Nanobody variants against a ParE-like toxin

The target is a type II bacterial toxin-antitoxin system ParE-like toxin domain-containing protein.

Target sequence: MTNGERKRYQIFMAPSAHRKYKKFDPRLQSKVKWEARKLSEEPYRYEELKGHLKGIRSYHFGYENIEYRIAYRIVEDKNRIEIVLVKTRRNFYQTLRRILR

Starting nanobody, numbered sequentially along the chain: EVQLLESGGGLVQPGGSLRLSCAASGFTLSSYDESWVRQAPGKGPEWVSGIDPRTGLTYYADSVQGRFTISRDNSKNTLYLQMNSLRAEDTAVYYCARHPDTGYPPYGFLPDFDSRGQGTLVTVSS

Computed backbone of the complex, before any changes:
Amino acid sequence: MTNGERKRYQIFMAPSAHRKYKKFDPRLQSKVKWEARKLSEEPYRYEELKGHLKGIRSYHFGYENIEYRIAYRIVEDKNRIEIVLVKTRRNFYQTLRRILR
Amino acid sequence: EVQLLESGGGLVQPGGSLRLSCAASGFTLSSYDESWVRQAPGKGPEWVSGIDPRTGLTYYADSVQGRFTISRDNSKNTLYLQMNSLRAEDTAVYYCARHPDTGYPPYGFLPDFDSRGQGTLVTVSS
């Protein structure tokens, strides 16, 4: 039994997030992949959204001086996180509310 | 047969440097994401650094950012970790590890390694 072991979550992208991801250039795709790996180490660490978005969390990172955000939820019974949106901060919440309606 | 063989560990004083090597056989390093992972005595594994073969971009845990450099020599099929400004808390067995094929989700960082070596011990002690 290893002391200090962190729970590890599998990472899934929802179809709409995956379609946007495939359009990113390769360097941004790489950045998103590795940032998603980091957030999956401690998925509850990041801000949980409010209201109709309760249960969705937001993680953000910088890329070429632009702030990007990952919206995700934790699916505990399947030991995974599901990424529902990756985009710049501009209209992020408006887009997220539209997708999740 | 996929094999990863780490070397270059040893005893070093705080502030010192070491260069770890990982010779790969049975696969081509440039076809997979690779990482360095370390395990301190009595602790779980900790991801240290990774390299993305598609882009060549490198990534680091906050605890080693600015001190460690991951690199790869494709002609020798060898992964490296240059460790500078070493601290006592860097003491660990260091493993190189291969992530599953370069898709994206559903892979995670750990335990999604499908191969790793036997490790090489780094001891940082005054």
């Amino acid at each position: 039994m290893t002391n200090g072991e962190r729970k590890r979550y599998q990472i899934f992208m929802a179809p709409s997030a995956h379609r946007k991801y495939k359009k990113f250039d390769p360097r941004l795709q790489s950045k998103v992949k590795w940032e998603a790996r980091k957030l999956s180490e401690e998925p509850y660490r990041y801000e949980e959204l409010k209201g109709h978005l309760k249960g969705i969390r937001s993680y953000h990172f910088g890329y070429e001086n632009i702030e990007y955000r990952i919206a995700y939820r934790i699916v505990e019974d399947k030991n995974r996180i599901e990424i529902v949106l990756v985009k710049t901060r501009r209209n992020f919440y408006q887009t997220l509310r539209r997708i999740l309606r | 047969e996929v094999q990863l063989l780490e070397s270059g560990g040893g005893l070093v004083q705080p502030g010192g440097s070491l260069r770890l090597s990982c010779a790969a056989s049975g696969f081509t390093l440039s076809s997979y994401d690779e990482s360095w992972v370390r395990q301190a005595p009595g602790k779980g594994p900790e991801w240290v650094s990774g390299i993305d073969p598609r882009t060549g971009l490198t990534y680091y845990a906050d605890s080693v950012q600015g001190r460690f450099t991951i690199s790869r020599d494709n002609s020798k099929n060898t992964l490296y970790l240059q460790m500078n400004s070493l601290r006592a808390e860097d003491t660990a067995v260091y493993y190189c590890a291969r992530h599953p094929d370069t898709g994206y989700p559903p892979y995670g960082f750990l335990p999604d390694f499908d191969s790793r070596g036997q490790g090489t011990l780094v001891t940082v002690s005054s």

All structures and binding outcomes here are computer predictions based on a modelled interface, not measurements.

Problem: What happens when the binder swaps Asp33 to Trp in CDR1, plus Tyr104 to His and Phe109 to Arg in CDR3?

Solution: The candidate ranks far worse and has no reliable pose. Losing Asp33's salt bridges to target Lys33 and Arg37 is a plausible cause. However, Tyr104 also rests against target Tyr21 in the parent, and Arg109 adds positive charge near a basic surface, so the blame cannot be assigned.

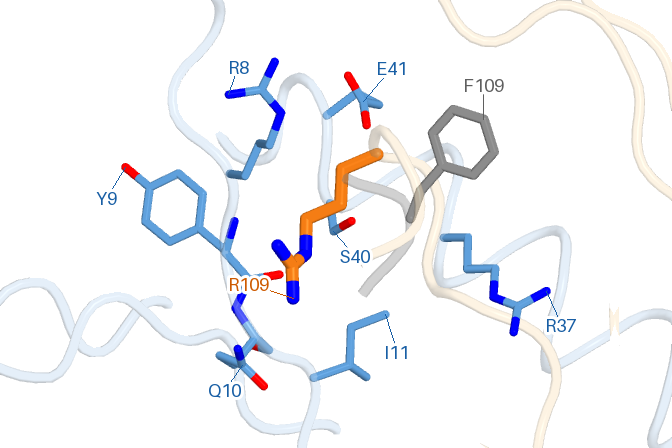
Phe109 to Arg, overlaid on the parent's pose near target Arg8, Ile11 and Arg37, with the old side chain gray, the new orange and target residues blue. In every panel, a dashed line is a polar contact in that particular model; a bond that most other predictions lack is treated as absent in the text.

Problem: How does the starting binder respond to Glu34 to Met in CDR1 with Pro53 to Trp in CDR2?

Solution: It is predicted to bind more tightly, and this candidate becomes the parent. Binder position 34 only grazes target Trp34 before and after, and position 53 has no stable contact, so direct contacts do not explain the gain.

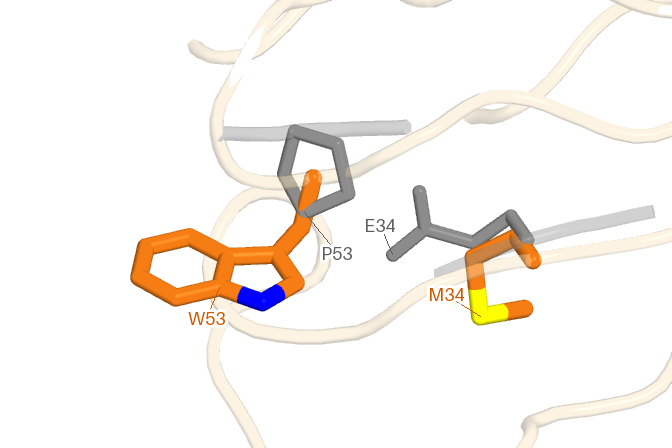
Glu34 to Met and Pro53 to Trp, with no target residue close enough to draw.

Problem: What does Gly103 to Asp do in CDR3?

Solution: Predicted binding is essentially unchanged, and the parent stays. Neither residue holds a contact with the target, so the added charge apparently finds no partner.

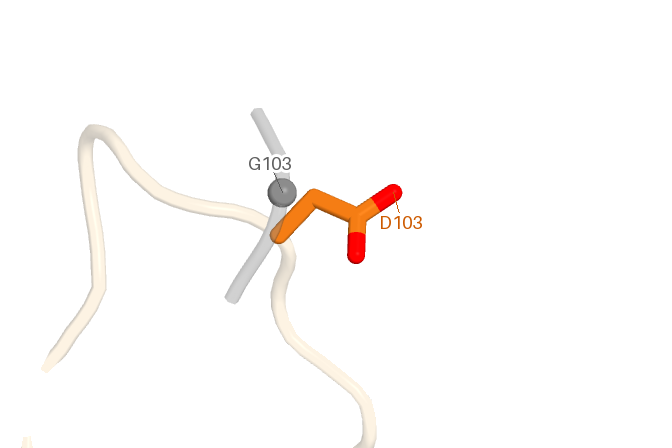
Gly103 to Asp, with no target residue within drawing range.

Problem: What if Gly103 to Asp comes with Tyr104 to Gln and Tyr107 to Gly, all in CDR3?

Solution: The predicted effect is positive, and all three swaps carry forward. Gln104 lies against target His18, whereas this parent's Tyr104 has no lasting contact. Asp103 brushes the same histidine, and position 107 gives up a faint touch on target Phe12. Smaller side chains may let the loop settle better, but neither tyrosine swap is tested alone.

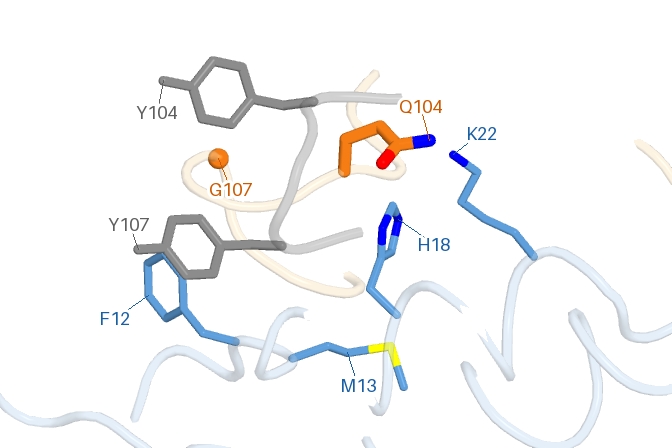
Tyr104 to Gln and Tyr107 to Gly, near target Phe12, Met13 and His18.

Problem: How do Asp52 to Gln, Thr55 to Ser and Tyr59 to His fare in CDR2?

Solution: They make a far poorer predicted binder, with no dependable placement. In the parent, Asp52 forms a salt bridge with target Lys33 and hydrogen bonds with target Ser30 and Trp34. Thr55 meets target Pro26 and Arg27, while Tyr59 bonds to Ser30 and covers target Lys31 and Trp34. Removing the charge and shrinking two side chains probably unravels this network.

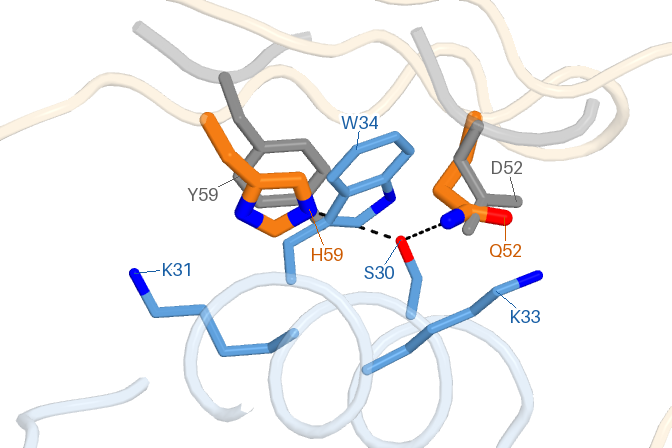
Asp52 to Gln and Tyr59 to His, beside target Ser30, Lys31, Lys33 and Trp34.

Problem: What follows from Leu57 to Ser in CDR2, with Pro105 to Ile and Leu110 to Asp in CDR3?

Solution: The candidate ranks about level and is not kept. Packing fades between Leu57 and target Arg27, Pro105 and target Met13 and His18, and Leu110 and target Lys33 and Arg37. The pose shifts, and binder Asp33 gains a salt bridge to Arg37 that this parent lacks, perhaps compensating.

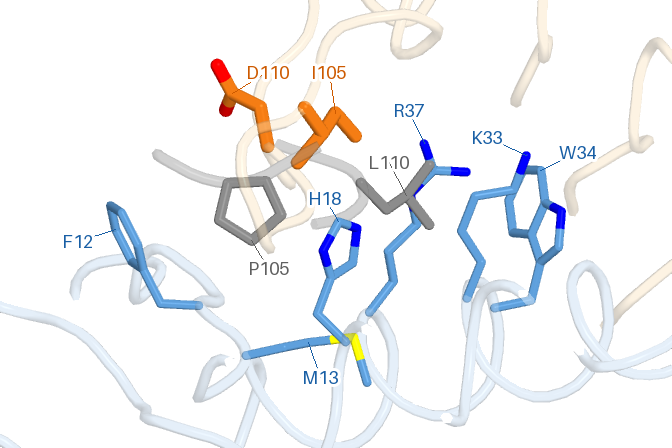
Leu110 to Asp and Pro105 to Ile, with target Met13, His18, Lys33 and Arg37.

Problem: What is the effect of Ser35 to Arg in CDR1?

Solution: Binding is predicted to be much weaker. Arginine presses against target Trp34, which serine only skims, but the pose moves. Binder Asp33 loses its packing on that tryptophan and Asp52 its hydrogen bond to it. The long side chain seems to displace more useful interactions than it adds.

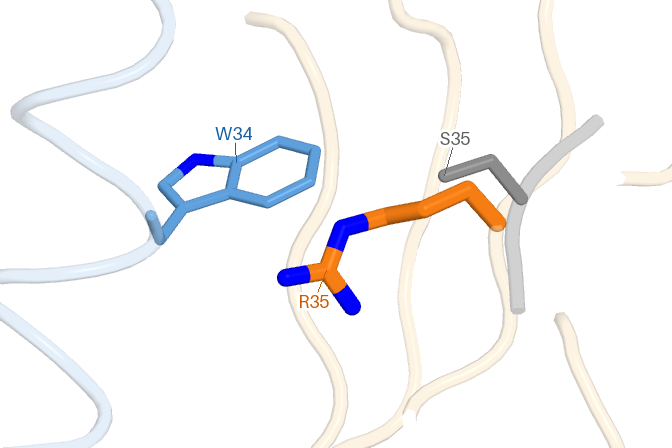
Ser35 to Arg beside target Trp34.

Problem: Where does a candidate rank with Leu57 to Ser, Leu110 to Asp and, also in CDR3, Asp112 to Glu?

Solution: It roughly ties with the parent, which stays. Both leucines' packing dwindles to light touches, and Glu112 leans on target Arg8 without Asp112's salt bridge. Gains elsewhere, including a bridge from binder Asp33 to target Arg37, may balance these losses.

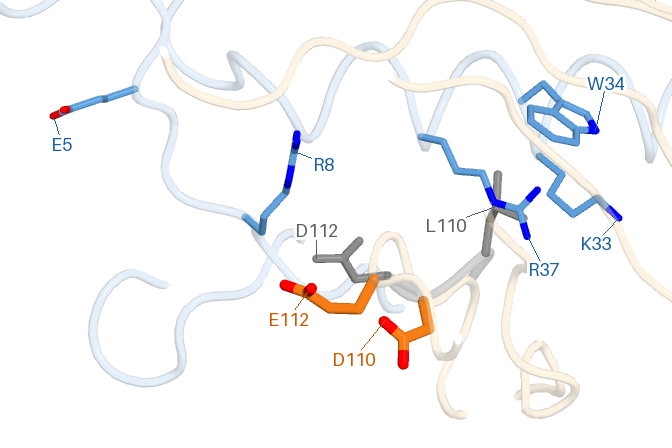
Leu110 to Asp and Asp112 to Glu, with target Arg8, Lys33 and Arg37.

Problem: What about pairing Asp52 to Ser with Leu110 to Asp?

Solution: The pair is expected to hurt greatly, and its pose is uncertain. Asp110 is tolerated in two earlier combinations, so suspicion falls on Ser52, which can hydrogen-bond but cannot form a salt bridge with target Lys33.

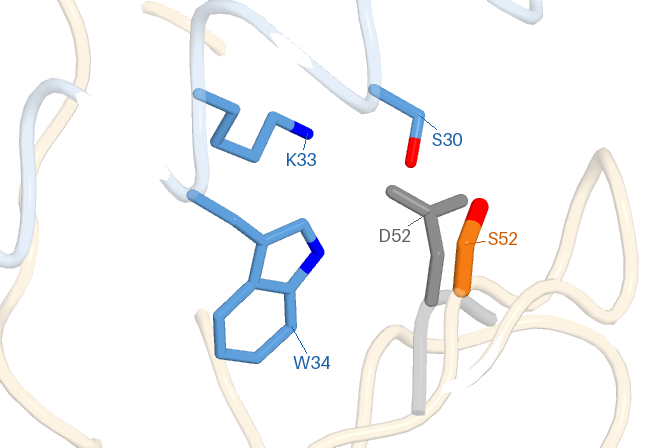
Asp52 to Ser, facing target Ser30, Lys33 and Trp34.

Problem: How does Tyr59 to Arg in CDR2 perform alone?

Solution: It ranks far worse, leaving no trustworthy pose. Tyrosine offers a hydrogen bond to target Ser30 and a flat ring against target Lys31 and Trp34. Arginine probably fits that surface poorly while bringing positive charge beside the lysine.

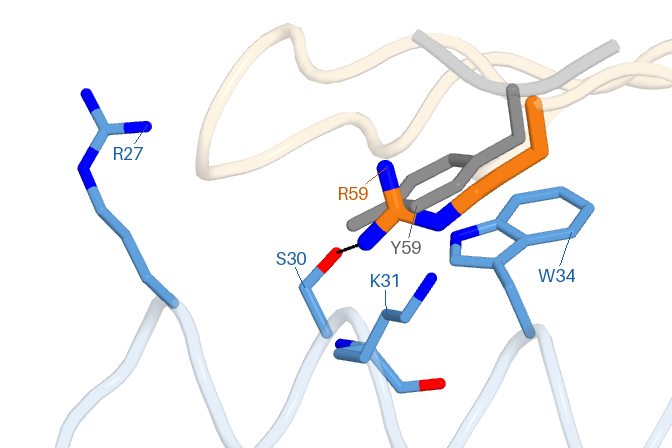
Tyr59 to Arg among target Arg27, Ser30, Lys31 and Trp34.

Problem: What results from Asp52 to Leu with Leu110 to Tyr?

Solution: The predicted effect is strongly negative, and the binder cannot be placed with confidence. Leucine is close to aspartate in size but cannot make its polar bonds to target Ser30, Lys33 and Trp34. The larger Tyr110 might also crowd target Lys33 and Arg37.

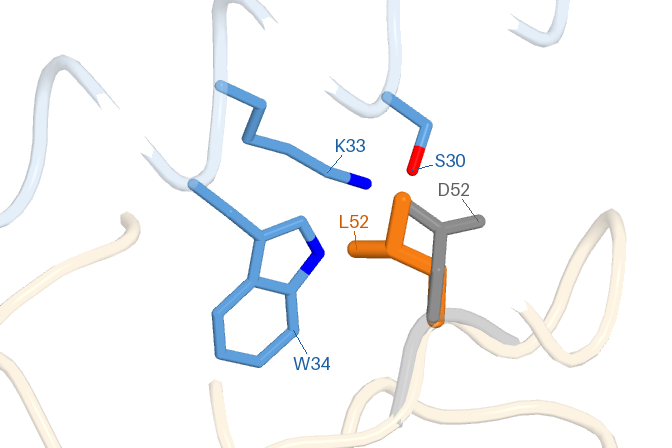
Asp52 to Leu, overlaid on the parent's pose by target Ser30, Lys33 and Trp34.

Problem: What does Pro105 to Ile in CDR3 do by itself?

Solution: It gives a better predicted binder, which becomes the parent. Proline's packing on target Met13 and His18 disappears, and isoleucine finds no steady partner. Elsewhere, binder Asp33 bridges to target Arg37, and framework Trp47 gains packing on target Lys38 and a backbone hydrogen bond to target Glu41, while a few other contacts lapse. The benefit looks indirect, perhaps from releasing proline's constraint on the loop.

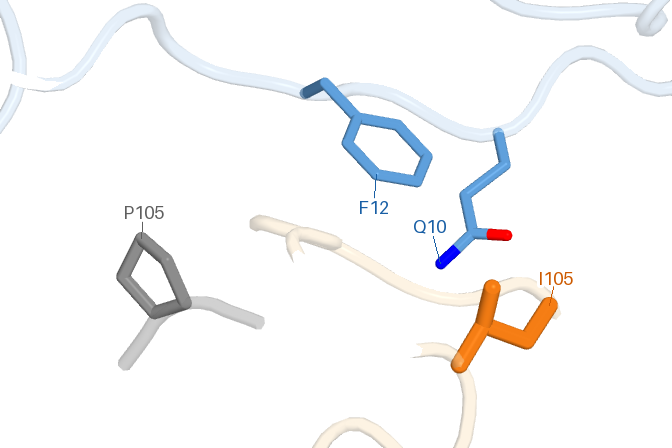
Pro105 to Ile near target Gln10 and Phe12, with the old binder overlaid on the new pose.

Problem: How do Gly50 to Thr and Asp52 to Asn in CDR2 combine with Gly107 to Tyr in CDR3?

Solution: The candidate is predicted to bind far more weakly and lacks a convincing pose. Asparagine keeps aspartate's shape but loses the charge facing target Lys33. The two glycines lightly touch target Trp34 and Phe12 respectively, so added bulk could also contribute.

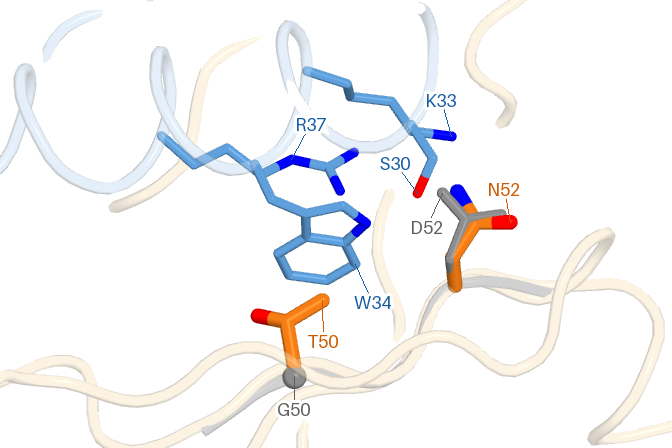
Asp52 to Asn and Gly50 to Thr, overlaid on the parent's pose near target Ser30, Lys33 and Trp34.

Problem: What happens with Asp52 to Gln plus His99 to Lys and Gly108 to Tyr in CDR3?

Solution: The ranking falls sharply, with no reliable pose. Besides losing Asp52's salt bridge, the binder puts lysine where His99 lies against target Arg37, and a large ring where Gly108 skims target Ile11 and Phe12. Repulsion and crowding may both add to the damage.

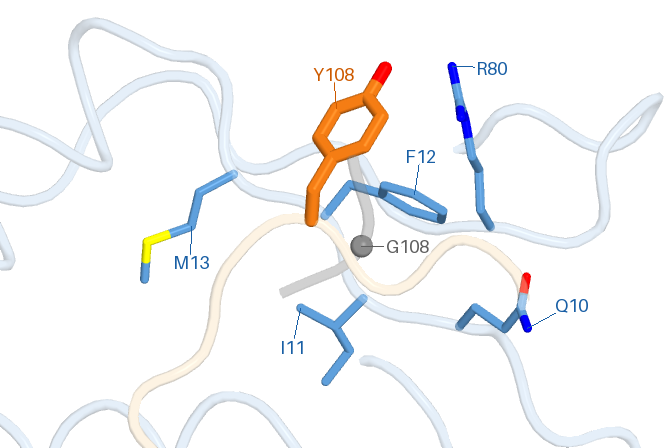
Gly108 to Tyr, with target Gln10, Ile11, Phe12 and Met13.

Problem: How does Leu57 to Ser in CDR2 fare alone?

Solution: The predicted effect is about neutral, so leucine stays. Its packing on target Arg27 gives way to glancing contacts with target Arg27 and Ser30, suggesting that this packing is dispensable.

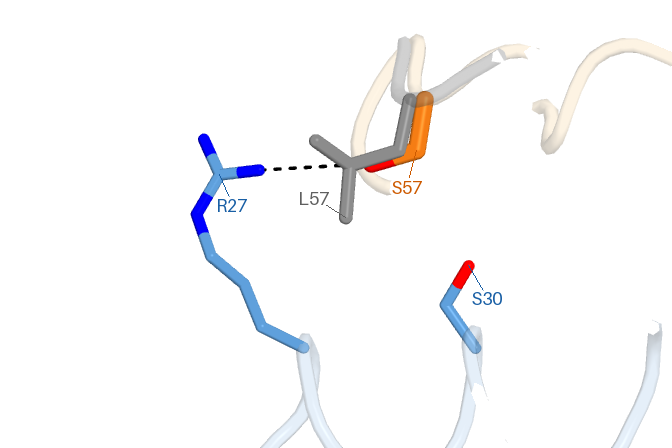
Leu57 to Ser beside target Arg27 and Ser30.

Problem: What comes of Ile51 to Asn and Arg54 to Met in CDR2, with Gly107 to Val in CDR3?

Solution: Together they are expected to hurt badly. Position 54 loses its packing on target Pro26, position 107 its light touch on target Phe12, and binder Leu110 its packing on target Arg37. Position 51 still grazes target Trp34, though a polar residue there might unsettle CDR2. No single cause is isolated.

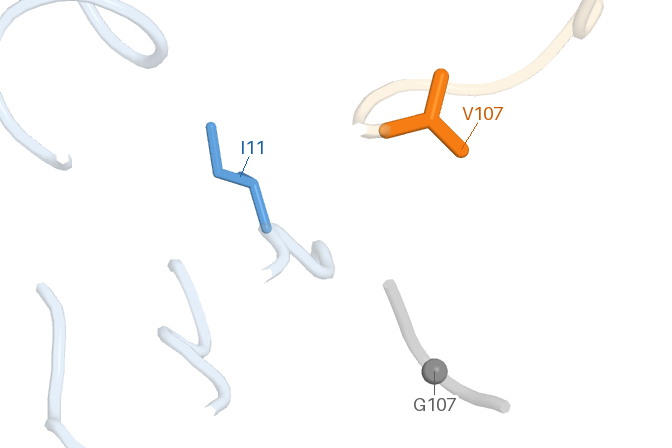
Gly107 to Val near target Ile11, with the old binder overlaid on the new pose.

Problem: What is the effect of Asp112 to Tyr in CDR3?

Solution: The candidate ranks worse. Tyrosine lies against target Arg8 and hydrogen-bonds to it and to target Glu41, but gives up the salt bridge to Arg8. Binder Thr55 and Tyr60 also lose hydrogen bonds, and the new contacts apparently fail to compensate.

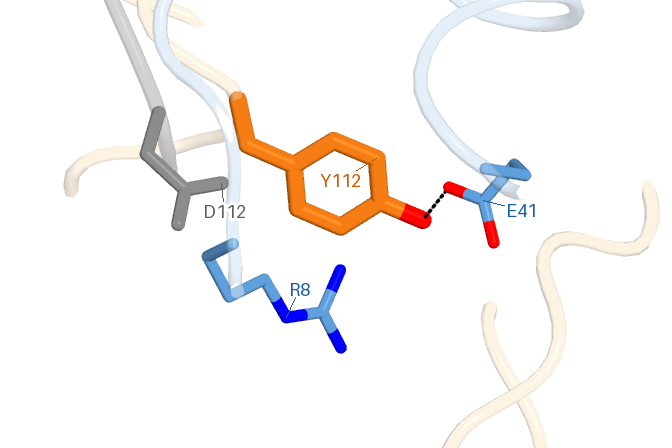
Asp112 to Tyr with target Arg8 and Glu41.

The best design ranks far better than the start and carries Glu34 to Met, Pro53 to Trp, Gly103 to Asp, Tyr104 to Gln, Pro105 to Ile and Tyr107 to Gly.

Final sequence: EVQLLESGGGLVQPGGSLRLSCAASGFTLSSYDMSWVRQAPGKGPEWVSGIDWRTGLTYYADSVQGRFTISRDNSKNTLYLQMNSLRAEDTAVYYCARHPDTDQIPGGFLPDFDSRGQGTLVTVSS

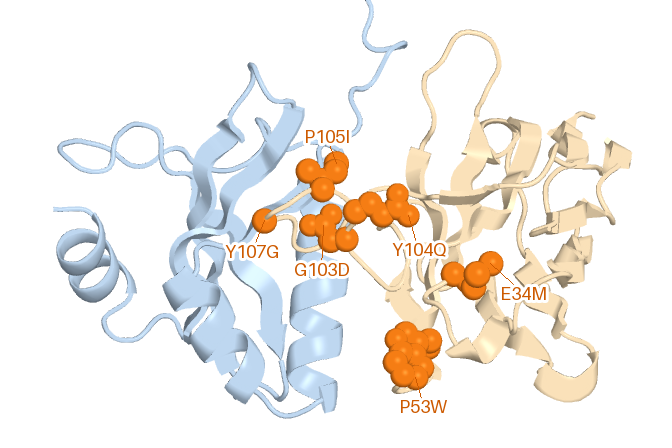
The final complex, with the target pale blue, the binder pale orange and side chains that differ from the start as orange spheres.

The predictions favor acidic binder residues facing this target's basic ones: Asp33 at target Lys33 and Arg37, Asp52 at Lys33, Asp62 at Lys38 and Asp112 at Arg8. Every candidate replacing Asp52 ranks far worse, though each carries other swaps too. The binder's aromatic Trp47 and Tyr59 pack around target Trp34, while its Phe109 and Leu110 meet the target strand at Phe12 and Ile11.

Binder position 57 tolerates serine, and position 105 can do better with isoleucine than proline. The predictions argue for keeping position 35 small, and against arginine at 59 or losing the negative charge at 52 or 112.